# Tuning an antibody against a Gluconacetobacter DUF1311 protein

The target is a DUF1311 domain-containing protein from Gluconacetobacter: MLSQRRKSSAFRAMFLLALLGGMASAHAQHMNAADAPCRAMTQNHPLVACLAAAEKQADLQRASTYRQITDAVTSQTRMELDRSERAWTAYRDAFCDTEYDSFAGGSGGPPARLACLEALTRHHIADLQTAFHWRVEKFGGTALSNTP

The starting antibody Fv has these heavy and light variable domains: VH: DVQLQESGPSLVKPSQTLSLTCSVTGDSIAKSAVSWIRKFPGNRLEYMGYVDDDGEVDYNPSLKSRISITRDTSKNQYYLDLNSVTTEDTATYYCANGRFRYWGQGTLVTVSA VL: DIVLTQSPATLSVTPGNSVSLSCRASQSIYGLAHWYQQKSHESPRLLIKYTKTLQSGIPSRFSGSGSGTDFTLSINSVETEDFGMYFCQQAVDEPKTFGGGTKLEIK

Residues are numbered sequentially along each chain. All structures and binding outcomes here come from computation, and none has been measured.

The site combines helical surface with a loop spanning target Ala104 to Gly106. Light Tyr30 lies against target Val48, Ala49 and Ala52, light Leu32 against Pro110, and light Tyr50 against Asp97 and Arg113. Heavy Arg99 and light Lys49 form salt bridges with target Asp101. On the target loop, heavy Tyr50 meets Gly106, and light Lys96 hydrogen-bonds to the Gly105 backbone.

The starting design serves as the first lead.

## 1. Light Ala91 to Pro

Swapping light Ala91 to Pro in CDR-L3 is predicted to leave binding about the same. Both residues only graze target Tyr100 and Pro110, and alanine stays.

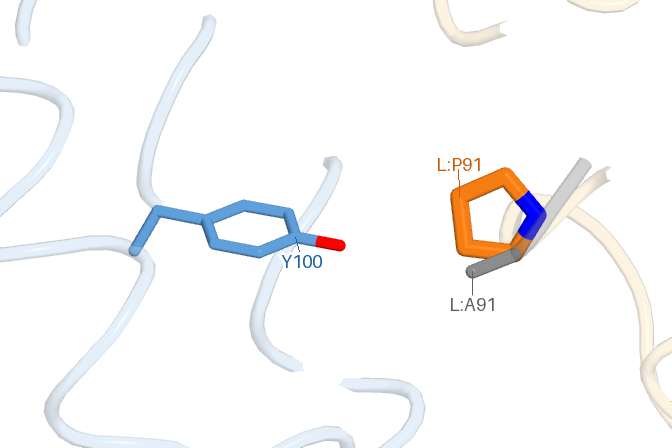
Light Ala91 to Pro beside target Tyr100, with the old side chain gray, the new orange and the target blue. These views use one predicted model apiece and draw its polar contacts as dashes; the description keeps to bonds found in a majority of the models.

## 2. Heavy Asp52 to Asn

Heavy Asp52 to Asn makes little predicted difference. The swap removes a negative charge from CDR-H2, but neither side chain holds a lasting target contact. The lead is unchanged.

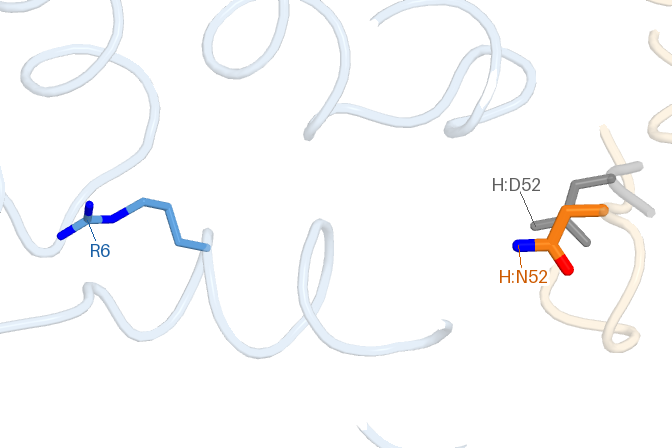
Heavy Asp52 to Asn, with target Arg6.

## 3. Light Tyr50 to Lys

With light Tyr50 to Lys, predicted binding holds level. This CDR-L2 lysine still meets target Asp97 and Arg113, reaches Tyr100 and forms a salt bridge with Asp97. The antibody repositions, and the light Val92 backbone hydrogen-bonds to target Asn44. These gains may merely offset the lost ring, and tyrosine stays.

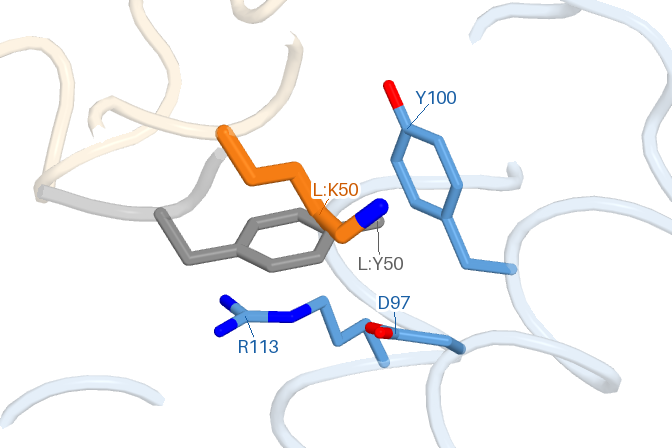
Light Tyr50 to Lys, with target Asp97, Tyr100 and Arg113.

## 4. Heavy Ala33 to Ser

Heavy Ala33 to Ser in CDR-H1 is predicted to be neutral. Alanine brushes target Ala104, whereas serine hydrogen-bonds to its backbone. Such a bond may only replace one made with water. The swap is dropped.

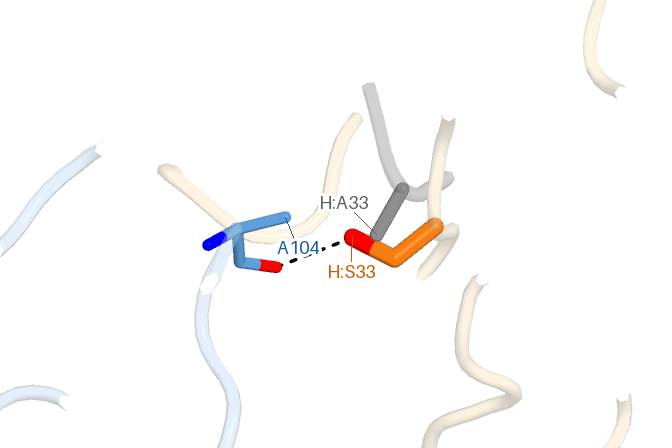
Heavy Ala33 to Ser, with target Ala104.

## 5. Heavy Asp58 to Asn

Predicted binding hardly moves with heavy Asp58 to Asn. Neither residue engages the target from this CDR-H2 position. Heavy Asp52 gains a hydrogen bond to target Gln4 and heavy Arg99 reaches Ala104, without evident benefit, so the lead stands.

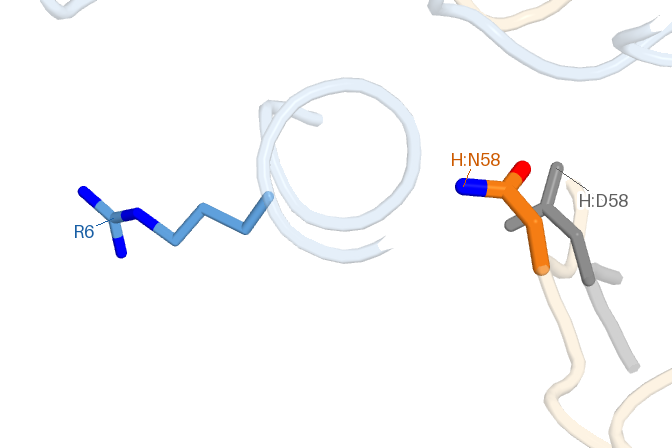
Heavy Asp58 to Asn, with target Arg6.

## 6. Light Leu32 to Phe

Light Leu32 to Phe in CDR-L1 is predicted to improve binding. Leucine meets only target Pro110, while phenylalanine also reaches Tyr100, Arg113 and Leu114. The broad ring probably fills this largely nonpolar patch more completely. Light Val92 also settles against target Pro110, and this variant becomes the current lead.

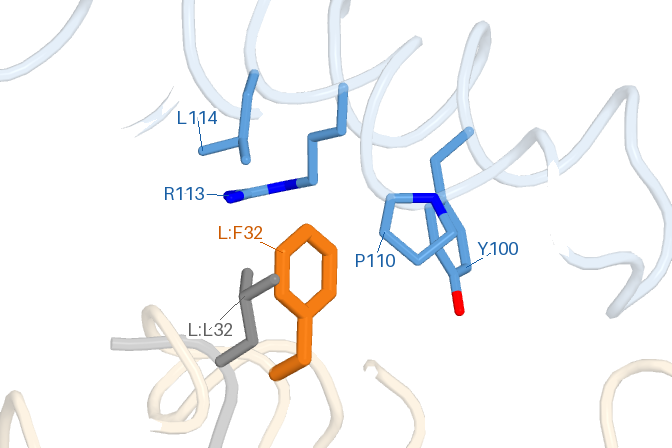
Light Leu32 to Phe, with target Tyr100, Pro110, Arg113 and Leu114.

## 7. Heavy Arg99 to Asn

Changing heavy Arg99 to Asn in CDR-H3 is predicted to improve binding. In the current lead, arginine rests against target Asp101 without its initial salt bridge. Asparagine keeps that contact, and heavy Tyr50 gains a hydrogen bond to the target Gly106 backbone. A compact polar residue may let the heavy chain seat better against the loop. Asn99 is carried forward.

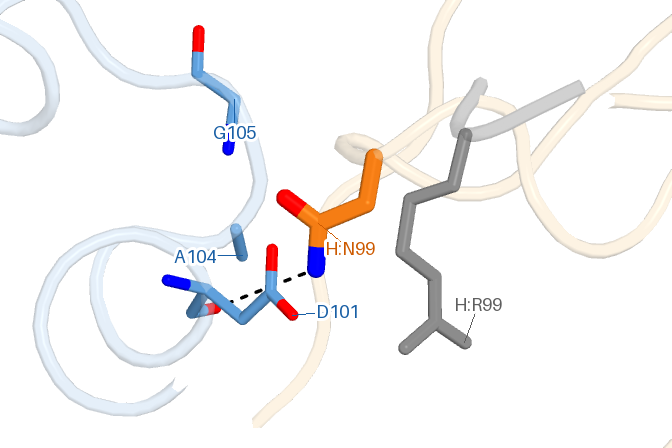
Heavy Arg99 to Asn, with target Asp101, Ala104 and Gly105.

## 8. Heavy Arg101 to Tyr

Heavy Arg101 to Tyr, also in CDR-H3, leaves predicted binding much as it was. Arginine skims target Asp101, while tyrosine presses against it and adds a hydrogen bond. Heavy Tyr50 loses its packing against target Gly106, possibly cancelling the gain. Arginine stays.

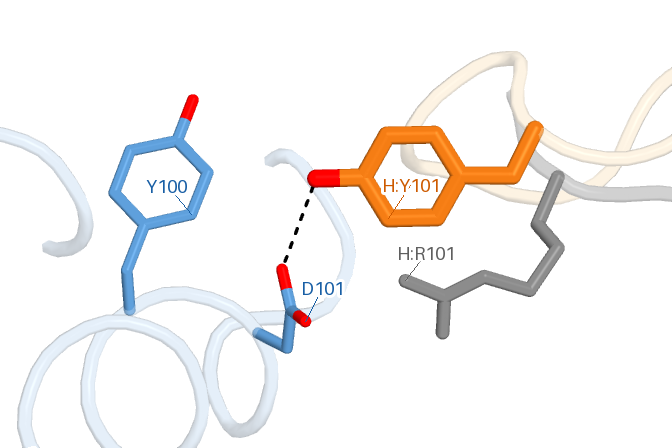
Heavy Arg101 to Tyr, with target Tyr100 and Asp101.

## 9. Heavy 99 and light 32, 49 and 95

Together, heavy Asn99 to Ile and light Phe32 to Leu, Lys49 to Thr and Pro95 to Ser are predicted to impair binding. Ile99 meets target Ala104 instead of Asp101, Leu32 retains only Pro110, and Thr49 loses the Asp101 salt bridge. Light position 95 stays out of contact, while heavy Asp52 gains a salt bridge to target Lys7.

Undoing the favorable Phe32 swap probably contributes, though this variant cannot separate the effects. All four swaps are discarded.

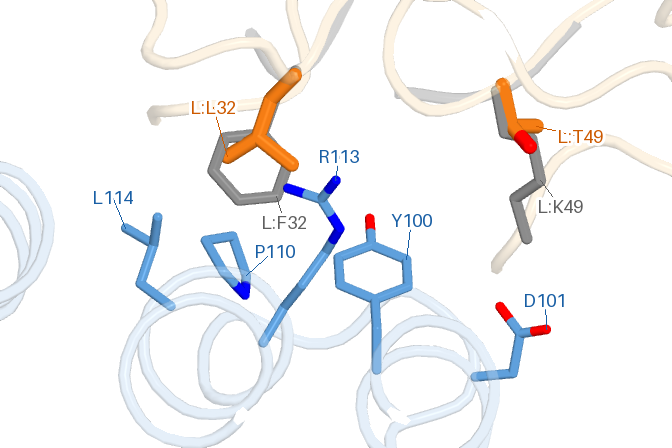
Light Phe32 to Leu and Lys49 to Thr, with target Tyr100, Asp101, Pro110, Arg113 and Leu114.

## 10. Light Lys49 to Tyr

The framework swap light Lys49 to Tyr has little predicted effect. The salt bridge to target Asp101 disappears, and tyrosine only grazes Asp97. Heavy Asn99 gains a hydrogen bond to target Asp101, perhaps compensating, while heavy Tyr50 loses packing against Gly106. Lysine stays, although its bridge appears dispensable here.

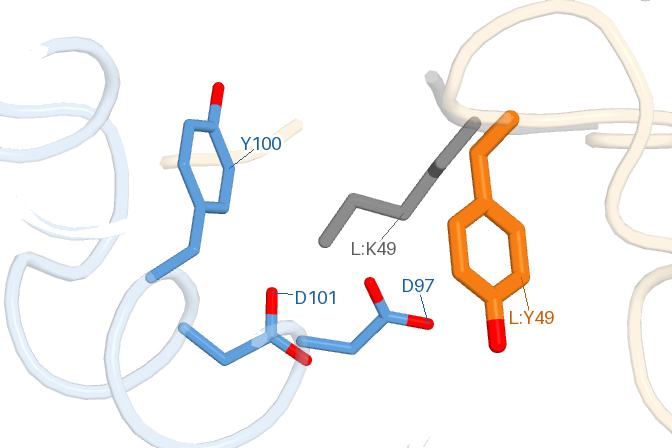
Light Lys49 to Tyr, with target Asp97, Tyr100 and Asp101.

## 11. Heavy 98 and 101, light 92 and 95

Combining heavy Gly98 to Asp and Arg101 to Leu with light Val92 to Leu and Pro95 to Asn is predicted to impair binding. Asp98 presses on target Ala104 and Leu92 on Pro110, where their predecessors made only glancing contact. Leu101 loses touch with the target, and Asn95 makes no contact.

The antibody moves. The light Ala91 backbone hydrogen-bonds to target Tyr100, and light Glu94 meets Gly106 and bonds to the Ser107 backbone. However, heavy Tyr50 loses both its packing and its hydrogen bond at target Gly106. That loss may outweigh the gains, but no single swap can be blamed. The current lead stands.

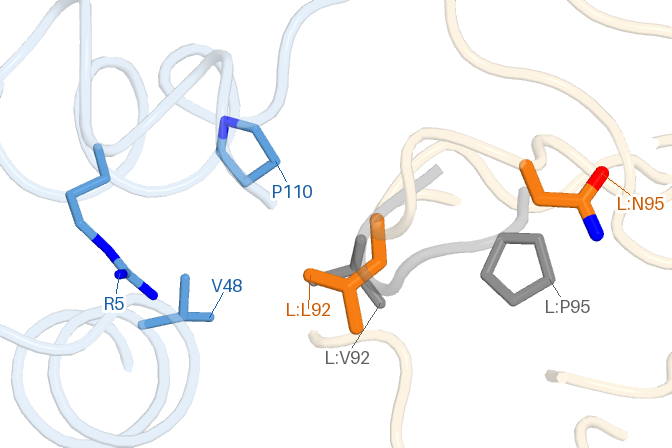
Light Val92 to Leu and Pro95 to Asn, with target Arg5, Val48 and Pro110.

## 12. Light Ala91 to Pro

Made on the current lead, light Ala91 to Pro is predicted to improve binding. Like alanine, proline only brushes target Tyr100 and Pro110. Elsewhere, heavy Asn99 hydrogen-bonds to target Asp101, and target Asp97 gains a salt bridge from light Lys49 and a hydrogen bond from light Tyr50.

The same swap was neutral before light Phe32 and heavy Asn99 arrived. Proline restricts the backbone and may steady an arrangement those residues allow. It joins the lead.

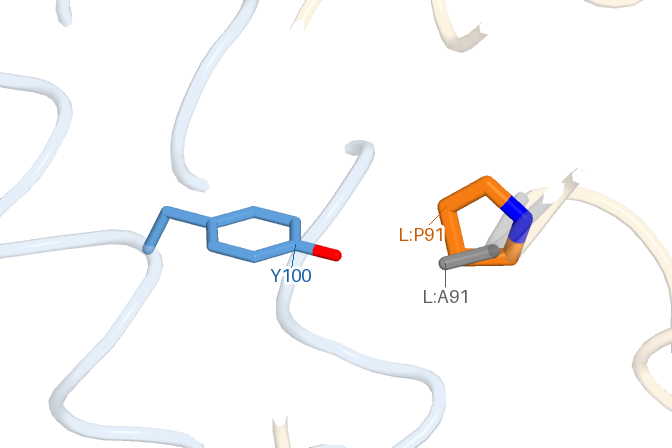
Light Ala91 to Pro, with target Tyr100.

## 13. Heavy 50, 52 and 99, light 30

Heavy Tyr50 to Trp, Asp52 to Ile and Asn99 to Phe, together with light Tyr30 to Lys, are predicted to impair binding severely. Trp50 keeps target Gly106 but loses Gly105, and Ile52 loses a faint contact with Ser9. Phe99 lies against target Asp101 and Ala104 but cannot make asparagine's hydrogen bonds to Asp101 and the Gly105 backbone. Lys30 still meets target Val48, Ala49 and Ala52, bringing charge to a nonpolar patch.

Lost hydrogen bonds and misplaced charge are both plausible causes. None of these swaps is kept.

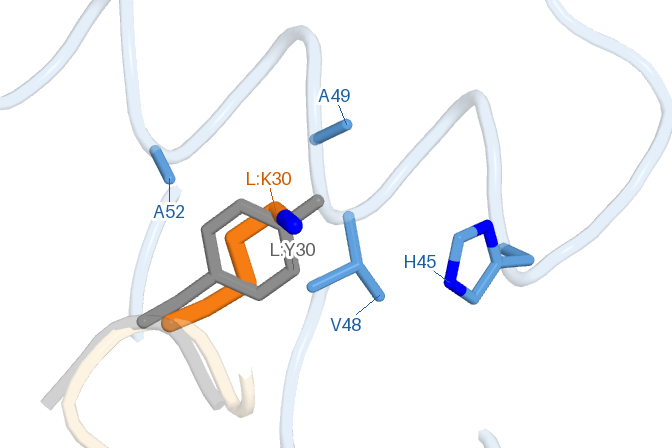
Light Tyr30 to Lys, with target His45, Val48, Ala49 and Ala52.

## 14. Heavy 29 and 52, light 31 and 50

A variant with heavy Ile29 to Val and Asp52 to Asn, plus light Gly31 to Thr and Tyr50 to Phe, is predicted to improve binding. Val29 in CDR-H1, Asn52 and Thr31 in CDR-L1 make no lasting target contact. Phe50 gives up the hydrogen bond to target Asp97 but still lies against Asp97, Tyr100 and Arg113. The antibody resettles, bringing light Val92 against target Pro110.

The contacts do not clearly explain the gain, so credit goes to the group. This variant becomes the current lead.

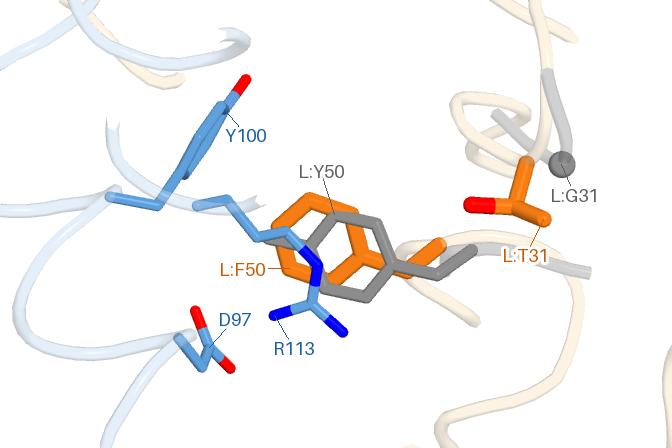
Light Tyr50 to Phe and Gly31 to Thr, with target Asp97, Tyr100 and Arg113.

## 15. Heavy Tyr59 to Phe

Heavy Tyr59 to Phe leaves predicted binding essentially unchanged. It removes a hydroxyl from a CDR-H2 position that does not engage the target, and tyrosine stays.

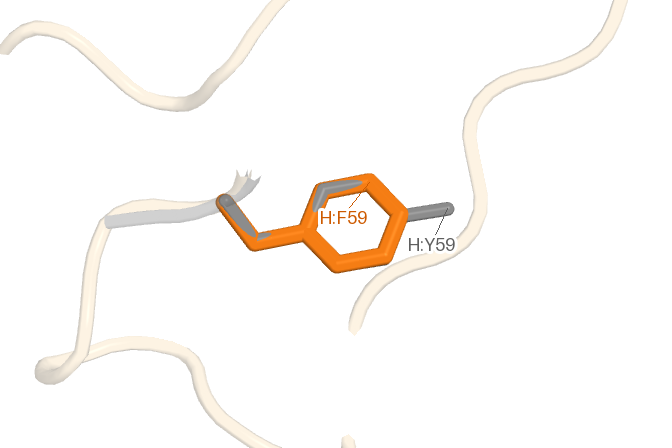
Heavy Tyr59 to Phe, with the old binder overlaid on the new pose and no target residue close enough to draw.

## The resulting design

Variant 14 is best overall, with a confidently modelled interface and far better predicted binding than the start. It carries heavy Val29, Asn52 and Asn99 and light Thr31, Phe32, Phe50 and Pro91.

Its sequences are: VH: DVQLQESGPSLVKPSQTLSLTCSVTGDSVAKSAVSWIRKFPGNRLEYMGYVNDDGEVDYNPSLKSRISITRDTSKNQYYLDLNSVTTEDTATYYCANGNFRYWGQGTLVTVSA VL: DIVLTQSPATLSVTPGNSVSLSCRASQSIYTFAHWYQQKSHESPRLLIKFTKTLQSGIPSRFSGSGSGTDFTLSINSVETEDFGMYFCQQPVDEPKTFGGGTKLEIK

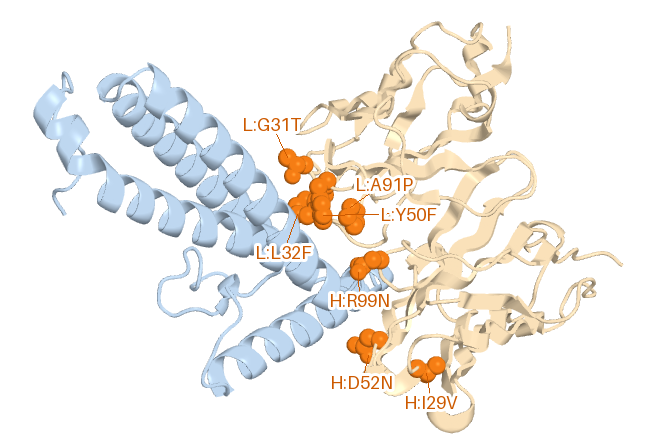
The final complex, with the target pale blue, the antibody pale orange and side chains that differ from the start as orange spheres.

## What this target wants

The predictions favor an aromatic ring at light 32, covering target Tyr100, Pro110, Arg113 and Leu114, and a compact polar residue at heavy 99, facing target Asp101. With those in place, they favor proline at light 91.

Around this core, the best model keeps light Tyr30 on the target's Val48, Ala49 and Ala52, and light Val92 on Pro110. Heavy Tyr50 and light Lys96 hold the target's glycine loop. Light 50 needs to reach target Asp97 and Arg113 but can do without a hydroxyl. Light Lys49 pairs with target Asp97 and Asp101, although tyrosine was tolerated in an earlier lead.

The predictions argue against shrinking light 32 to leucine. More tentatively, since these changes appear only in groups, they disfavor hydrophobic residues at heavy 99, charge at light 30 and crowding the target loop from heavy 50 or 98. An added hydrogen bond or salt bridge does not by itself assure better predicted binding.